A minibinder against a type I restriction endonuclease

The surface this binder covers is an exposed strand of the target, with helices and loops on either side. The target is a type I restriction endonuclease from bacterium YRD2003, possibly a single domain of it, and the binder is an 89-residue miniprotein. Nothing here has been tested at the bench: structures and effects on binding alike are a model's predictions.

The target sequence: MSVDETNEKRFESDIEADMLAGGYTRNNDTYDAENALYLDTLIRFVKATQPKSWQRFELQSGTPEKFAKAFQNAVDMDGLLSVMRNGFKHRGIPFRVCYFKPESGLNQTAVEQYAANEITVNRQWYYSADNKNSVDMVIAVNGIPVFAFELK

The starting binder: MSERERERERDRRRRVRVYVFAGGNRQFLELGPNGKNKKKREKIILENLELLLEARPGIDLPPLIRLLKKSFKKKGNEDLLKILAKFLD

At the outset, the binder's strand, V16 to F21, runs along target P145 to L151. Its third helix lies against target L81, M84 and F147, and its fourth against target I15, M19 and F149. Each mutant is compared with the working design, the best so far, which begins as this starting binder.

1. Suppose we introduce G24K+N48V+I59L+L64G: what happens to binding? It is predicted to decrease. Binder L64, in the fourth helix, lies against target M19, F147 and F149, whereas glycine only grazes F149. In the third helix, V48 touches target L81 but gives up asparagine's hydrogen bond to the V146 backbone. In the loops, L59 keeps the old contacts and K24 meets target D76. Lost packing and a lost hydrogen bond are both plausible causes.

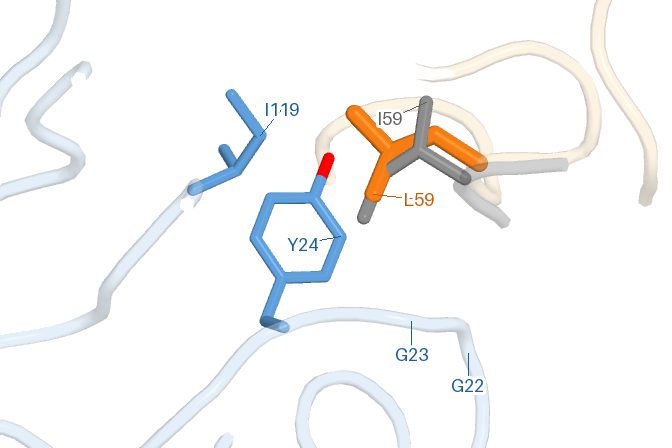
I59L beside target G22, G23, Y24 and I119, with the old side chain gray, the new one orange and the target's residues blue. Dashes in these pictures mark polar contacts in a single prediction; the discussion ignores those that don't recur across predictions.

2. What is the net effect of E5V+R8A+E30S+L68I? A predicted gain, so this mutant becomes the working design. Binder positions 5, 8 and 30, in the first two helices, have no lasting contact before or after. I68 meets target F147 and F149 just as leucine does, and binder L52 now reaches F147 too. The hydrophobic fit may be better, but the contacts single out no mutation.

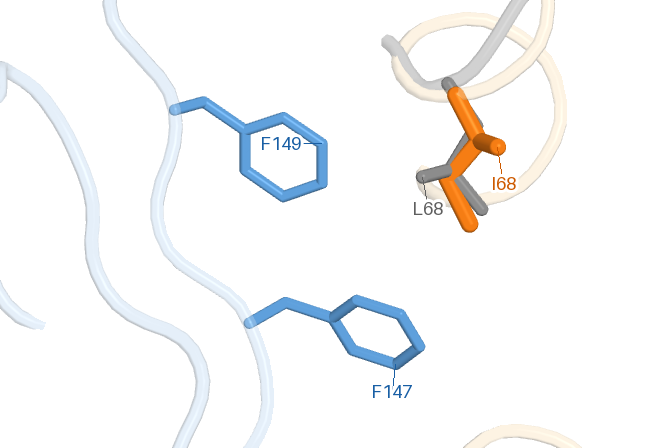
L68I beside target F147 and F149.

3. Should L52I+D79E bind worse than the working design? No, it is expected to bind about the same, and we leave it aside. In the binder's third helix, isoleucine keeps leucine's contacts with target I119 and F147 and adds V146, so this greasy spot seems to accept either shape. Binder position 79 stays clear of the target.

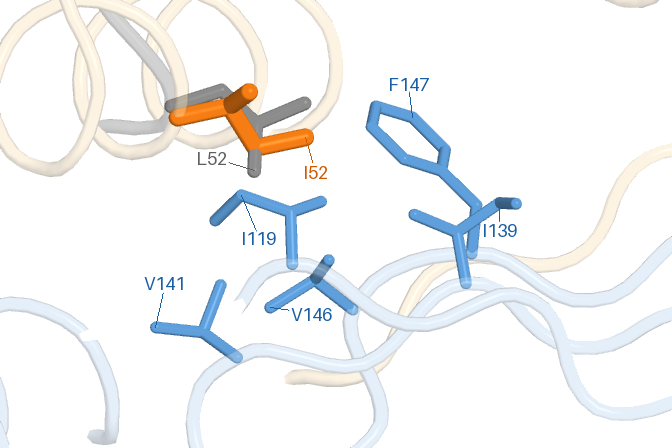
L52I among target I119, I139, V141, V146 and F147.

4. Does E9L+R17K strengthen the binder's hold? Yes, the model predicts that it does, and both mutations enter the working design. Binder E9 has no stable partner, but leucine reaches target F11, a natural match for a nonpolar side chain. In the same helix, binder V5 settles against target D14 and I15, and R4 forms a salt bridge with D14. On the strand, K17 keeps arginine's backbone pairing and salt bridge with target E150. The newly engaged helix is the likelier explanation, though neither mutation is tried alone.

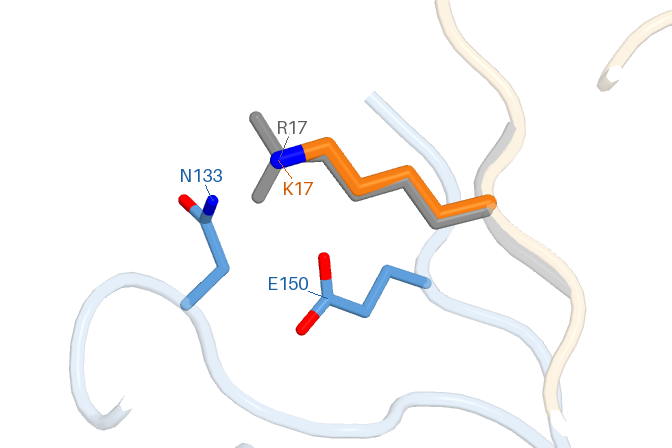
R17K beside target N133 and E150.

5. What happens to binding if we bring in L29Q+L49D? It is predicted to fall sharply, and the binder shifts on the target. Binder L49, in the third helix, rests on target F147, and aspartate loses that contact. A charge is probably costly beside this aromatic ring. Binder L29 only brushes target Y127, while Q29 hydrogen-bonds to Y31 and the Y127 backbone. New hydrogen bonds, then, do not guarantee a better design.

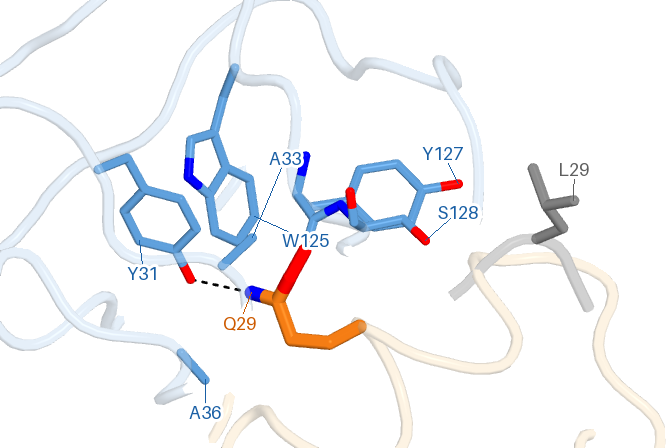
L29Q near target Y31, A36, W125 and Y127, with the old binder superimposed on the new pose.

6. Where does G23R+N25R+L52I+R56Q leave binding on balance? With no net change predicted, so the working design stands. Binder R23 finds no partner, and R25 trades asparagine's hydrogen bonds to target Y31 and A33 for contact with Q72. I52 keeps leucine's contacts. Q56 stays against target I119 but loses arginine's hydrogen bonds to the A115 and N117 backbone. These polar links appear dispensable, unless gains and losses cancel.

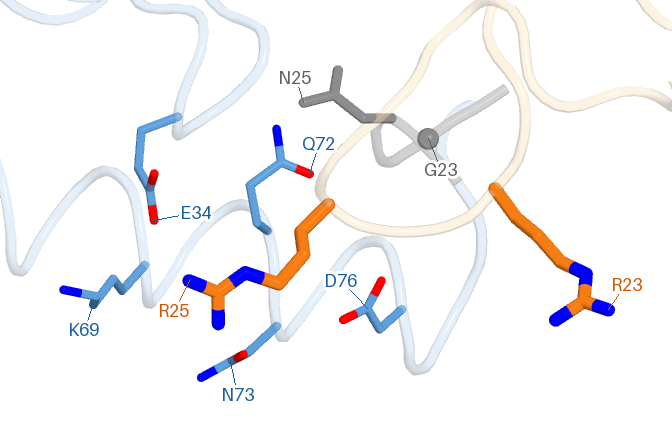
N25R and G23R near target E34, Q72 and D76, with the old binder superimposed on the new pose.

7. Would we expect Q27Y+L67M to bind less well? No, the prediction is about level, and neither mutation is kept. Binder position 27 stays off the target. In the fourth helix, L67 touches target I15 and F149, and flexible methionine extends to M19 and L151 as well, without evident benefit. Binder K17 loses its salt bridge to target E150, which suggests that this bridge is not essential.

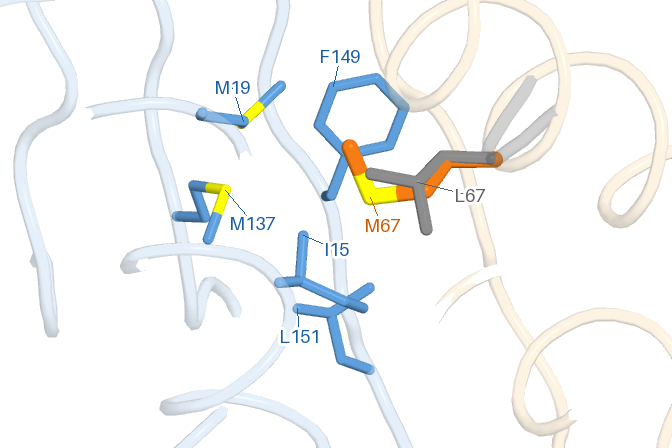
L67M among target I15, M19, F149 and L151.

8. Does K17R+A22I+G23R+L49V tighten the grip? No, computed binding stays roughly where it is, as does the working design. Binder R17 keeps the backbone pairing with target E150, though not the salt bridge. Loop positions 22 and 23 make little contact before or after. V49 still touches target F147, so a smaller hydrophobic residue seems acceptable where aspartate may not be.

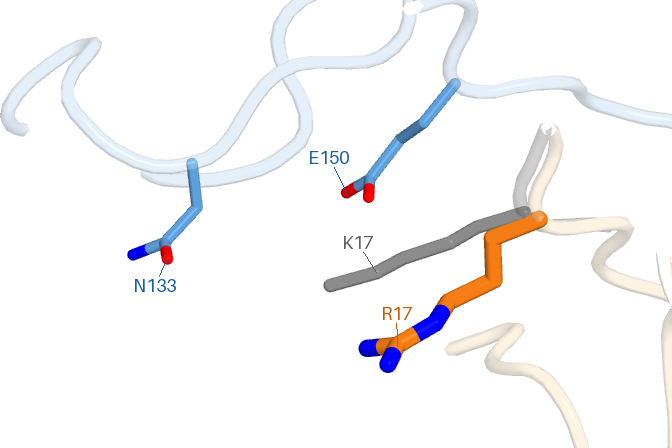
K17R beside target N133 and E150.

9. If we make Y19W+R56M, how does binding respond? It is predicted to stay put, so we keep neither. On the binder's strand, tryptophan loses tyrosine's hydrogen bond to target E150, adds contact with V135 and preserves the backbone pairing with A148. M56 gives up arginine's hydrogen bonds but lies against target E118 and I119. Position 56 again appears tolerant, perhaps because every residue tried there reaches I119.

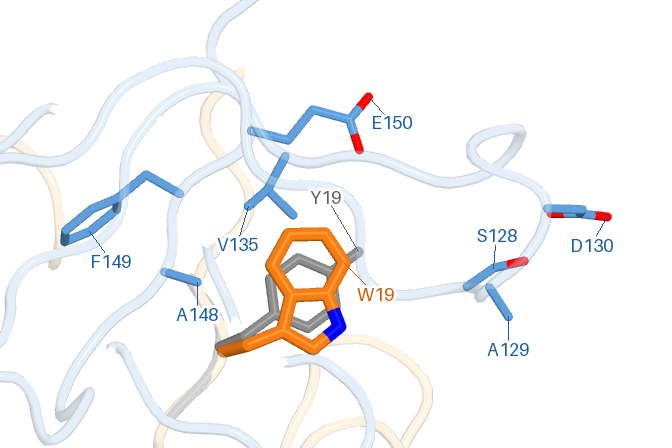
Y19W beside target V135, A148, F149 and E150.

10. What is the overall effect of V18M+F21L+L29Y+L64F? A net loss in predicted binding. Binder F21 spans target P145 to A148, while leucine keeps the backbone pairing but lets go of F147 and A148. Binder Y29 loses leucine's faint touch on target Y127. The larger M18 and F64 add contacts with target F147 and I139 respectively, yet binder I45 comes away from F147. Crowding or the missing ring could be responsible.

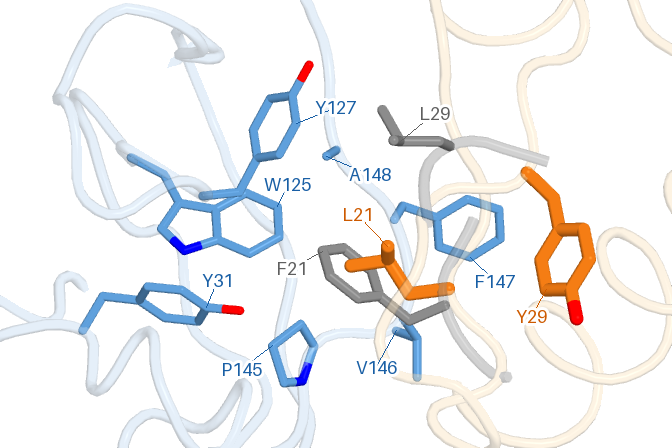
F21L and L29Y near target Y31, Y127 and P145 to A148.

11. Should F28Y+L49F bind more weakly than the working design? Yes, it is predicted to be weaker. In the binder's second helix, F28 touches target Y127 and A148; tyrosine keeps Y127 but exchanges A148 for W125. F49 meets target F147 as leucine does, while binder L51 loses target L81. A ring at 49 may be too bulky where leucine and valine fit, though the added hydroxyl at 28 could also matter.

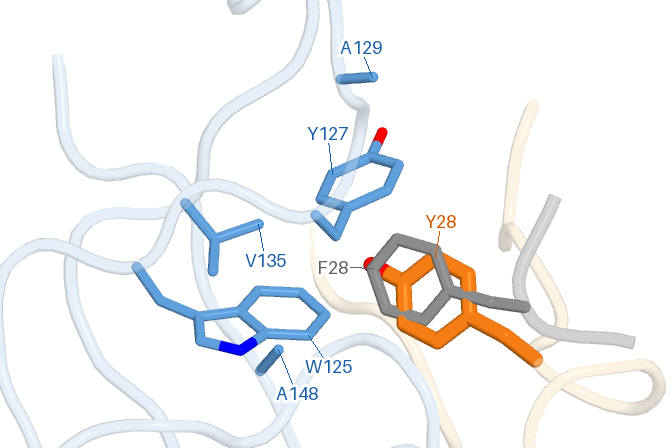
F28Y beside target W125, Y127 and A148.

12. Does L29N+L67W improve the hold on the target? No, modelled binding gets weaker. Binder W67 keeps target I15 and F149 and reaches F11, but binder L9 loses F11 and V5 loses I15. Tryptophan may be displacing the first helix, which the slimmer methionine does not. Binder N29 has no lasting contact. Still, every mutant replacing L29 has fared worse, so that leucine may matter in a way its contacts do not show.

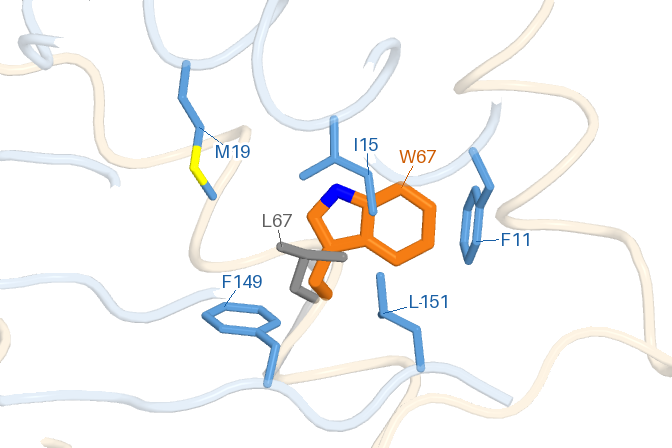
L67W among target F11, I15, M19, F149 and L151.

13. What becomes of binding with F21V+A55K+G58M+L64W? The model predicts a large decrease. Binder V21 merely skims target P145, losing phenylalanine's broad contact and its backbone pairing with V146. W64 gains target I15 and I139 but leaves M19 and F147. Binder K55 and M58 both reach target I119, which binder L52 loses. Several anchors are disturbed together, so no single mutation can take the blame.

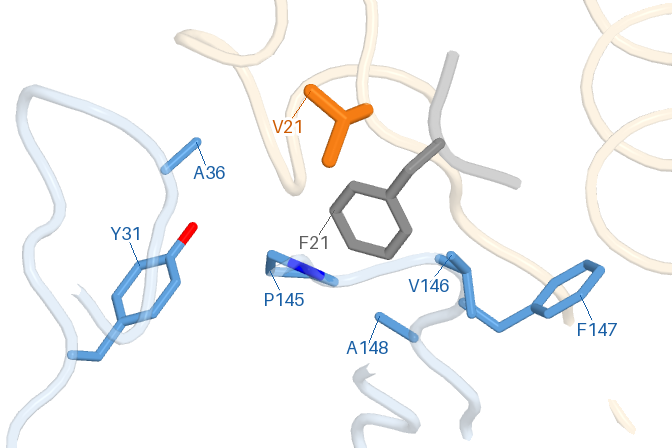
F21V beside target Y31, A36 and P145 to A148.

14. What does V20I+A22R+N25T+L51I amount to? No net effect is predicted, and the working design is unchanged. Binder I20 keeps valine's contact with target F147, and position 22 remains marginal. T25 hydrogen-bonds to target D76 instead of Y31 and A33. I51 holds target L81 and M84, exchanging F100 for L80 and V141. Conservative hydrophobic swaps seem to suit both 20 and 51.

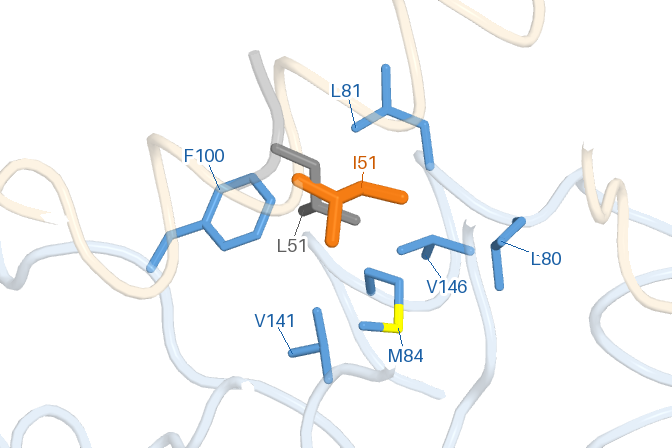
L51I among target L80, L81, M84, F100 and V141.

15. Is M1N+V18Y likely to bind worse? Yes, worse than the working design, by the model's estimate. Binder M1 has only a glancing contact with target D18, and asparagine has none. On the strand, V18 sits against target F149, whereas tyrosine makes no stable contact, and binder I45 loses target F147. Together with the mutant carrying V18M, this suggests that position 18 has little room to spare.

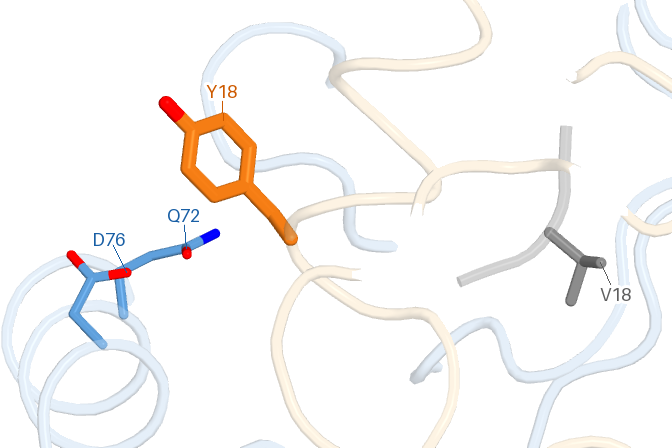
V18Y with target Q72 and D76, the old binder superimposed on the new pose.

16. Does I59M+D60I strengthen binding? No, it is predicted to stay about the same, and the mutations are not kept. In this binder loop, I60 takes over the contacts of I59 with target G23, Y24 and I119, while M59 moves to G22. The backbone hydrogen bonds from position 60 to target G22 and Y24 survive. One isoleucine apparently stands in for the other.

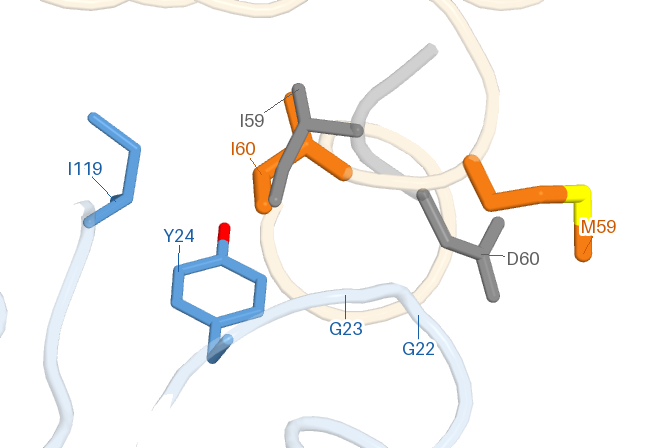
D60I and I59M beside target G22, G23, Y24 and I119.

The best design overall is mutant 4, which carries E5V+R8A+E9L+R17K+E30S+L68I. It is predicted to bind better than the starting binder, and the model is confident of its interface.

Its sequence: MSERVREALRDRRRRVKVYVFAGGNRQFLSLGPNGKNKKKREKIILENLELLLEARPGIDLPPLIRLIKKSFKKKGNEDLLKILAKFLD

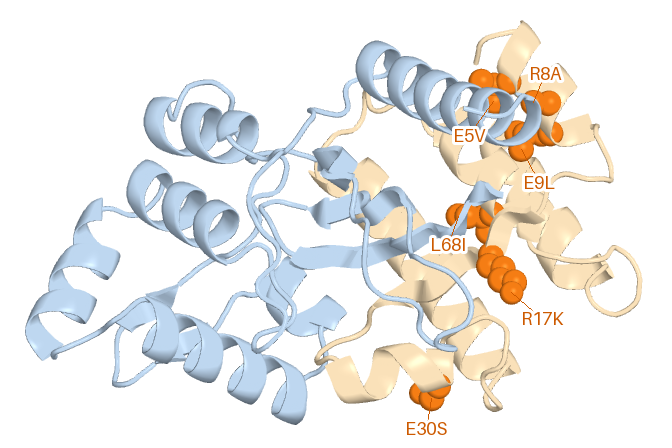
The whole final complex, with the target pale blue, the binder pale orange and the side chains that differ from the start as orange spheres.

What, then, does this target want? The predictions favor a binder strand that pairs with target V146, A148, E150 and K152, with compact hydrophobic side chains covering target F147 and F149. On the binder, that means valine at 18, valine or isoleucine at 20, leucine or valine at 49, leucine at 64 and isoleucine at 68. Leucine or isoleucine serves at 51 and 52, and leucine or methionine at 67. They also favor keeping binder F21, F28 and L29, and giving the first helix a nonpolar face, V5, A8 and L9, toward target F11 and I15.

Binder positions 22, 23, 25 and 56 look permissive, and 17 takes lysine or arginine. The predictions weigh against a charge at 49, a smaller residue at 21, glycine at 64, and aromatic rings at 18, 49, 64 or 67. Because every mutant combines mutations, each of these preferences is an inference.